An arginine on one of the target's helices lay at the centre of this site, with more arginines around it and a small nonpolar patch beside it. The target was a YlxR domain-containing protein from Actinomycetes, and the binder was a 68-residue minibinder. All structures and binding effects here were computed and would need experimental confirmation.

Target sequence: MAGPTRTCVGCRSRVPASDLLRFVAVGSEGDLRLQPDPSRRLPGRGAHLHPDPACFAQAERRRAFGRALRLTGVADTGLLAEHIRAVSVPRGTTDDGAVSAPSMSSKVGRPR

Starting binder: PSEEFRAHYELFKEGFKKYGSPDLADIYVVKKIDKGVKTDPEFKKKYDLDDDTYFMIMMYIYDEFEKQ

Computed backbone of the complex, before any changes:
């Protein structure tokens, strides 16, 4: 049972749509944003991208987002970038919960 | 190159000549096609592409433009 295929706007490969993150433009002229749509529920023209920082970077460098969605204005890519970063970051960083020692506390002062 | 590629590239170059920016040229192409498709059936045959084909053509145009 073959599902639909879509083009990743980063690497330009045609792959099963289930491999890709769908996203749409939301907002109004002058305040457009690229909204991730992982459950494929949002209305409107959608585009697709591997949830991979490399594909996001390539799409951004090549100005692919506006062409894929046929935008007539600039869209903020921040929400899409953040989503991809969250789902593609390796589990287990060496810096989780790194704590700066509170060494700069008030050091003196006996009287009030 | 395909006839659709050449036709879209002519629109892109027209927009770039007018506005001096590849981003504004992309917008010019979108607006020009939207207007023309609504008013002319012969225009629709050449320019009313599916989303994947439009995307790939416009990406190839950008690649060619960037080489210059």
């Amino acid at each position: 049972m073959a599902g639909p295929t879509r083009t990743c706007v980063g690497c330009r490969s045609r792959v099963p749509a289930s491999d890709l993150l769908r996203f749409v433009a939301v907002g109004s002229e002058g305040d457009l944003r690229l909204q991730p749509d992982p459950s494929r529920r949002l209305p409107g023209r959608g585009a697709h991208l591997h949830p991979d920082p490399a594909c996001f970077a390539q799409a951004e460098r090549r100005r692919a987002f506006g062409r894929a969605l046929r935008l007539t204005g600039v869209a903020d890519t921040g929400l899409l970038a953040e989503h991809i970063r969250a789902v593609s970051v390796p589990r287990g960083t060496t810096d989780d919960g790194a704590v700066s020692a509170p060494s700069m506390s008030s050091k003196v002062g006996r009287p009030r | 190159p395909s006839e659709e590629f050449r036709a879209h590239y002519e629109l892109f170059k027209e927009g770039f000549k007018k506005y001096g920016s590849p981003d504004l040229a992309d917008i010019y192409v979108v607006k020009k096609i939207d207007k023309g498709v609504k008013t002319d059936p012969e225009f629709k045959k050449k320019y009313d592409l599916d989303d994947d084909t439009y995307f790939m053509i416009m990406m190839y145009i950008y690649d060619e433009f960037e080489k210059q």

That central arginine, Arg67, formed a salt bridge with Asp26 on the binder's second helix and lay against Phe55, Met58, Met59 and Tyr62 on its fourth.

The predicted outcome of aspartate in place of the binder's Tyr54, with leucine in place of Phe55, was a large loss of binding. In the parent, meaning the best design so far, Tyr54 rested on target Arg70, while Phe55 nestled among the target's Thr7, Val9, Ala64, Arg67 and Ala68. Without these rings the binder could not be placed reliably, and neither edit could be blamed alone.

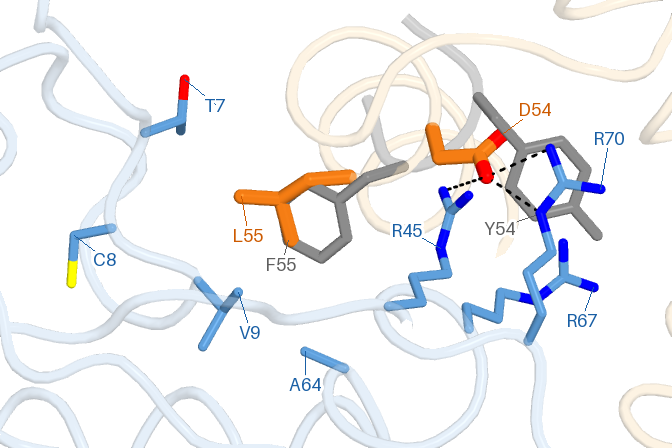
Aspartate in place of Tyr54 and leucine in place of Phe55, with old side chains gray, new ones orange, and target residues including Val9, Arg67 and Arg70 blue. Dashes in these pictures mark polar contacts in a single prediction; only those that persist from model to model count as bonds in the text.

Binding was evaluated for asparagine in place of Ile27 with phenylalanine in place of Met58, a pair predicted to hurt it badly. Asn27, on the second helix, still touched target Thr72, but Phe58 made no steady contact and binder Asp23 stopped packing against target Arg63. A polar amide may have been a poor substitute for isoleucine, though the edits were not separated here.

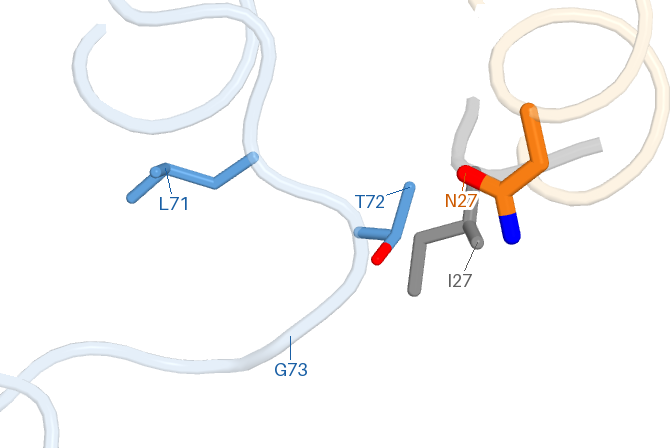
Asparagine in place of Ile27, near target Leu71, Thr72 and Gly73.

For tyrosine in place of Phe55, binding was expected to fall. The ring kept its neighbours and added a hydrogen bond to the backbone of target Val9. Elsewhere, however, binder Met56 left target Arg12, Met59 left Ala64, and Tyr62 lost its hydrogen bond to Arg63. Accommodating the hydroxyl perhaps cost more than the new bond repaid.

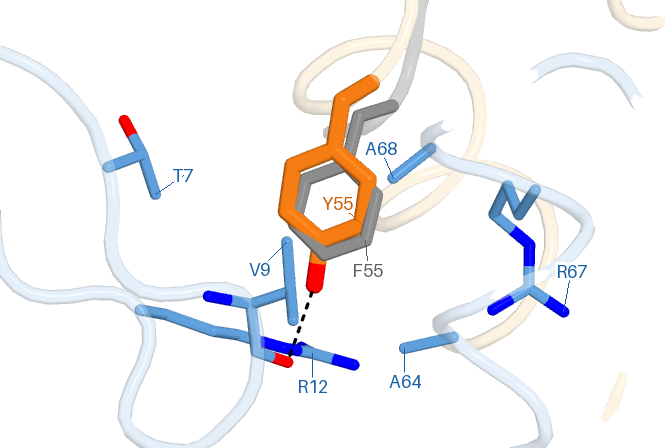
Tyrosine in place of Phe55, among target Thr7, Val9, Ala64, Arg67 and Ala68.

Tyrosine in place of Phe55 and phenylalanine in place of Tyr62, when put into the parent together, shifted predicted binding unfavorably. Tyr55 again bonded to the target's Val9 backbone but no longer reached Ala64 or Arg67. Phe62, lacking a hydroxyl, stayed on target Arg67 and lost Arg63. Again, the backbone bond came alongside poorer packing.

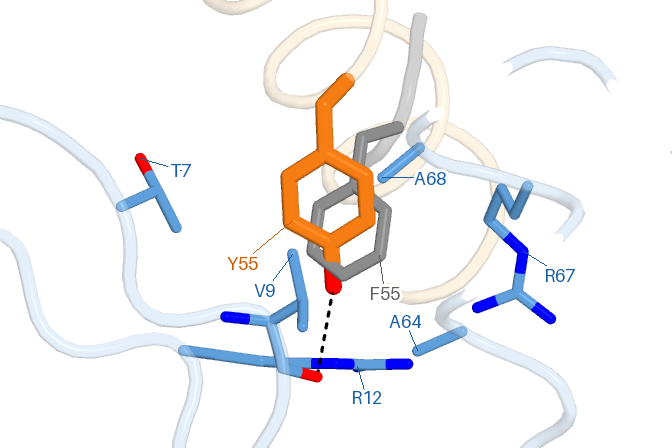
Tyrosine in place of Phe55, with target Val9, Arg12, Ala64 and Arg67.

The variant with glutamate in place of Asp52 and serine in place of Met59 was predicted to bind more avidly than the parent. Glu52 kept aspartate's hydrogen bond to target Thr7 and salt bridge to Arg14, and also packed against Thr7 and bonded to its backbone. Ser59 only grazed target Arg12 and Arg67, giving up methionine's broad contact. Glutamate's longer reach may have helped, but the credit could not be divided. Both edits were carried forward.

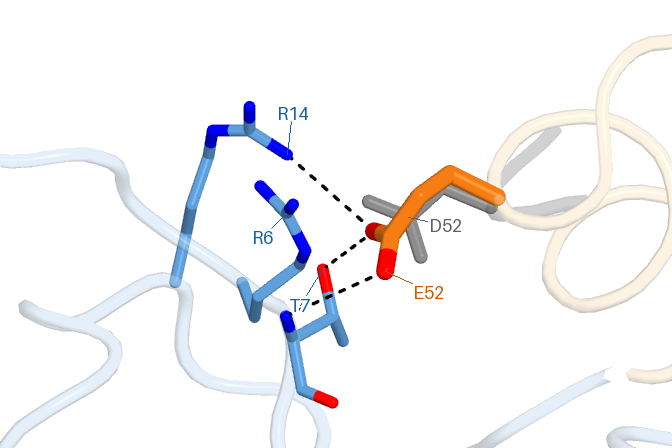
Glutamate in place of Asp52, beside target Arg6, Thr7 and Arg14.

Given methionine in place of Asp51 and leucine in place of Tyr62, the binder was expected to bind worse. Met51 lay against the target's Arg45, Leu69 and Arg70 but could not replace aspartate's salt bridges to those arginines. Leu62 merely brushed target Arg62 and Arg67, and tyrosine's hydrogen bond to Arg63 was gone. Either loss could have mattered.

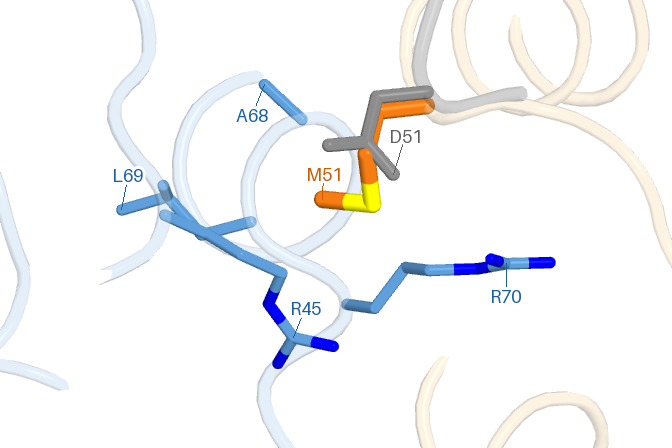
Methionine in place of Asp51, near target Arg45, Leu69 and Arg70.

The computed outcome of serine in place of Phe55 was a steep loss of binding. Of the target residues around the ring, serine reached only Ala68. New contacts elsewhere, including those from binder Ser59 and Tyr60 to target Arg12, did not compensate. A small polar side chain presumably left the nonpolar patch poorly covered.

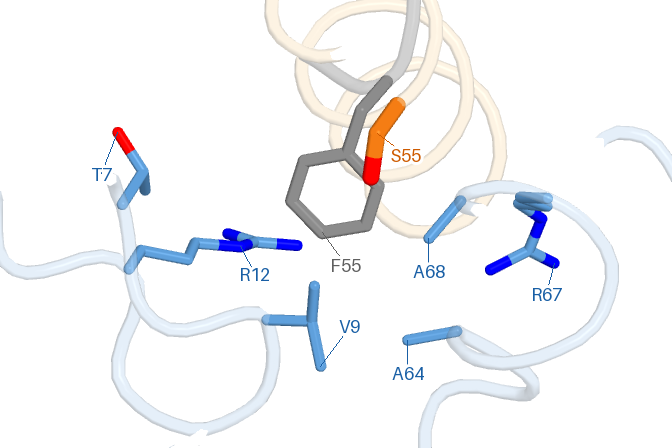
Serine in place of Phe55, with target Val9, Ala64, Arg67 and Ala68.

Binding was modelled for tryptophan in place of Asp50 with isoleucine in place of Phe55, which hurt it severely. Asp50, in a binder loop, had only skimmed target Arg70, whereas Phe55 had covered the nonpolar patch. No dependable binding arrangement emerged, so contacts could not show whether the bulky loop residue, the branched replacement for the ring, or both were responsible.

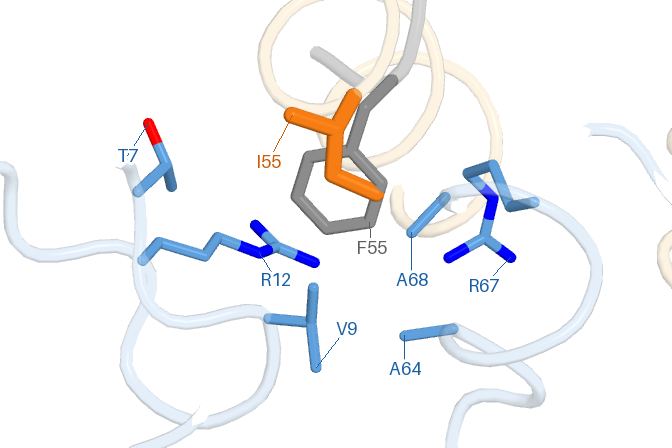
Isoleucine in place of Phe55, with target Thr7, Val9, Ala64 and Ala68.

For isoleucine in place of Leu49 with lysine in place of Glu52, binding was predicted to fall. Binder loop residue 49 kept its hydrogen bond to target Arg70, which used its backbone. Lys52 lost glutamate's hold on target Thr7 and set a positive charge near Arg14. That made lysine the likelier cause, although it was not tested alone.

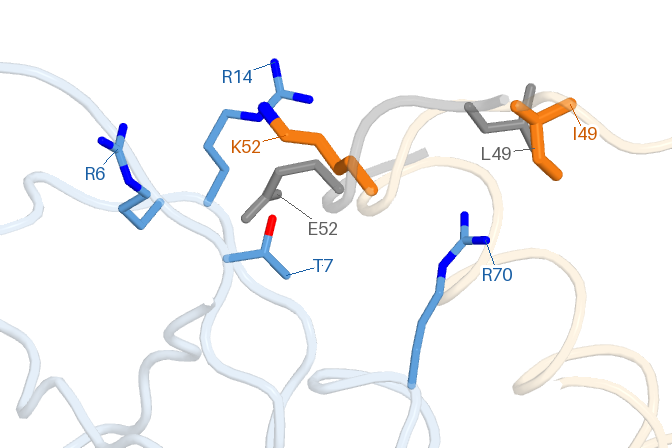
Isoleucine in place of Leu49 and lysine in place of Glu52, with target Thr7, Arg14 and Arg70.

Lysine in place of Asp26, when introduced into the parent, shifted computed binding sharply downward. Lys26 lay along target Arg67 and bonded to the backbone of Leu71, but the salt bridge to Arg67 vanished. Binder Tyr62 also lost its packing on target Arg62 and its hydrogen bond to Arg63. The central arginine appeared to need an opposite charge here.

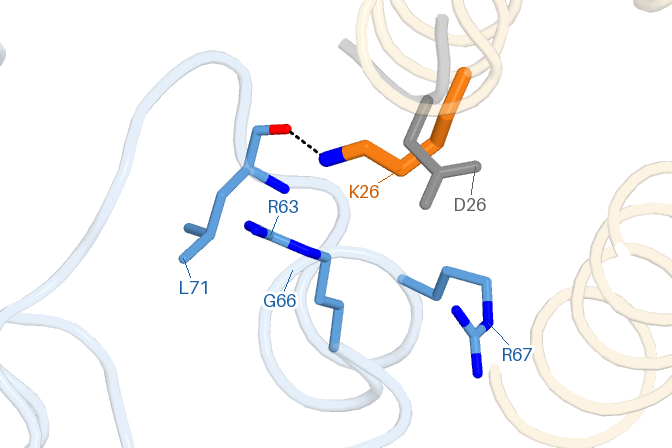
Lysine in place of Asp26, near target Arg63, Arg67 and Leu71.

The variant with tryptophan in place of Phe55 was expected to bind far less avidly than the parent. The larger ring kept target Val9, Arg67 and Ala68 and reached Thr7 and Arg12, but left Ala64. These contacts did not explain so large a drop; possibly the indole was too bulky to sit comfortably.

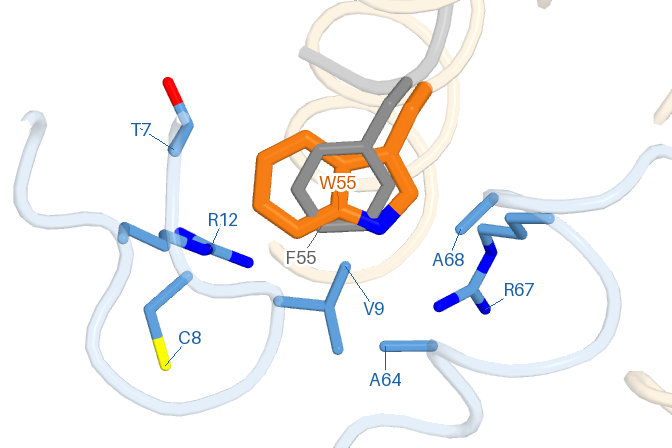
Tryptophan in place of Phe55, among target Thr7, Val9, Arg12, Ala64 and Arg67.

With aspartate in place of Glu52 and leucine in place of Phe55, the binder was predicted to bind much worse. Asp52 preserved the contacts with target Thr7 but not the salt bridge to Arg14. Leu55 touched the target's Thr7, Val9 and Ala68 while missing Ala64 and Arg67. Nonpolar character alone seemed insufficient there, though the shorter acid may have contributed.

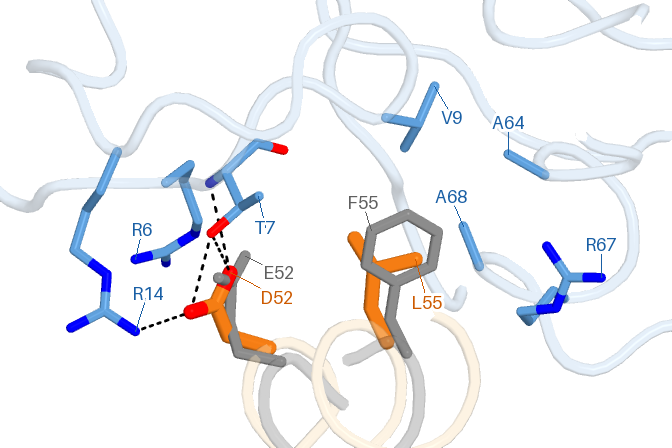
Aspartate in place of Glu52 and leucine in place of Phe55, with target Thr7, Val9, Arg14 and Arg67.

The predicted outcome of alanine in place of Asp23 was a gain in binding. This second-helix position gave up a salt bridge to target Arg63 while still packing against it, so the contacts did not explain the gain. Exposed salt bridges are often worth little, and alanine may have steadied the helix. The variant became the parent.

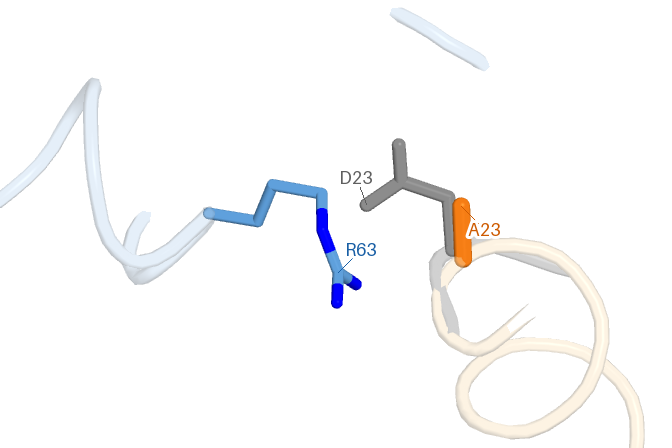
Alanine in place of Asp23, beside target Arg63.

Binding was computed for phenylalanine in place of Met58 alone, which helped it, and the edit was kept. Both side chains lay against target Arg67, but an aromatic face may have suited the flat, positive guanidinium group better. This cast suspicion on Asn27 in the earlier pairing, where Phe58 found no steady contact, although the parent had also changed since.

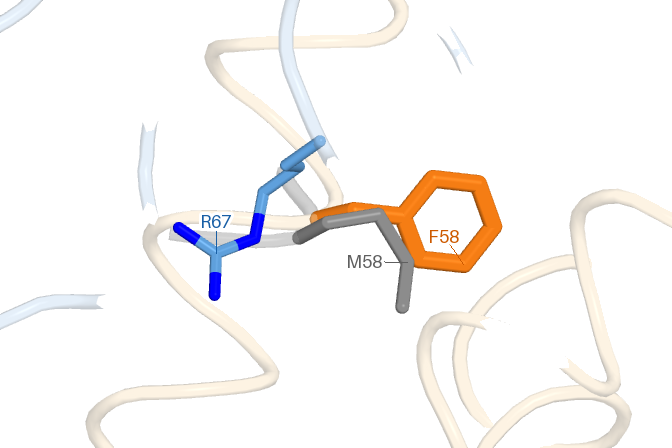
Phenylalanine in place of Met58, beside target Arg67.

For phenylalanine in place of Asp51, binding was expected to fall steeply. The salt bridges to target Arg45 and Arg70 gave way to contact with Ala68, and binder Glu52 lost its bond to the target's Thr7 backbone. Like the earlier methionine variant, this suggested that nonpolar packing could not replace a negative charge here.

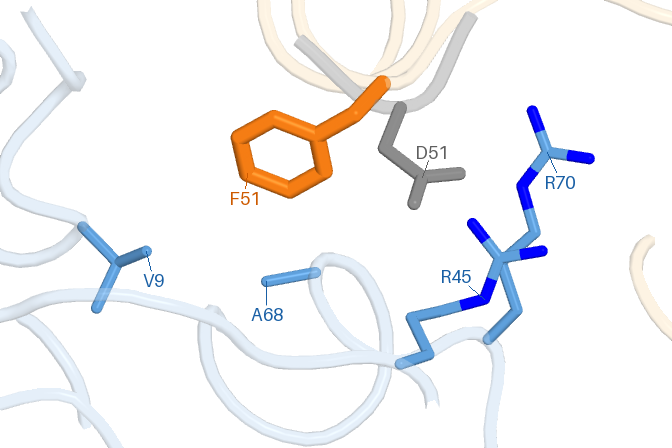
Phenylalanine in place of Asp51, near target Arg45, Ala68 and Arg70.

Leucine in place of Glu52 and valine in place of Tyr54, when put into the parent, shifted predicted binding very unfavorably. Leucine's side chain could not supply glutamate's hydrogen bonds to target Thr7, and valine lacked the ring that had rested on Arg70. The variant's position on the target was uncertain, so both explanations remained inferences.

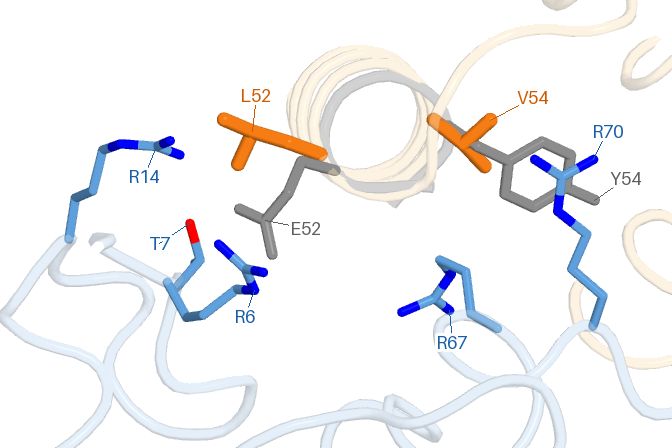
Leucine in place of Glu52 and valine in place of Tyr54, overlaid on the parent's pose, with target Thr7, Arg14 and Arg70.

The best design overall carried alanine in place of Asp23, glutamate in place of Asp52, phenylalanine in place of Met58 and serine in place of Met59. It was predicted to bind far better than the starting binder, with a confidently modelled interface.

Final binder: PSEEFRAHYELFKEGFKKYGSPALADIYVVKKIDKGVKTDPEFKKKYDLDDETYFMIFSYIYDEFEKQ

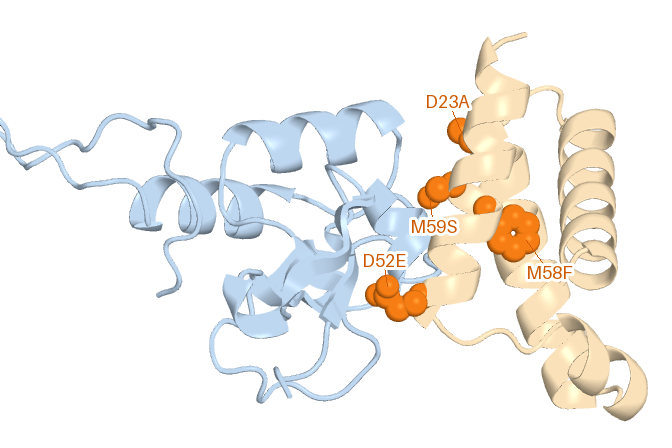
The final complex, with the target pale blue, the binder pale orange, and side chains that differ from the start as orange spheres.

The predictions favored a closely fitting ring surrounded by well-placed acids. At binder position 55 they favored phenylalanine, spanning the target's Thr7, Val9, Ala64, Arg67 and Ala68; serine, tyrosine and tryptophan each fared worse alone, as did every pairing with leucine or isoleucine. They favored aspartate at 26 for target Arg67, aspartate at 51 for Arg45 and Arg70, and glutamate at 52, introduced alongside Ser59, for hydrogen bonds to Thr7.

Around that core, the favored binder laid aromatic rings against target arginines: Tyr54 on Arg70, Phe58 on Arg67, and Tyr62 on Arg63 and Arg67, though only Phe58 was tested alone. Not every salt bridge was needed, since alanine was preferred at binder position 23. The changes to avoid, by these predictions, were replacing Phe55 and putting positive or nonpolar side chains where the binder's acids at 26, 51 and 52 met this arginine-rich surface.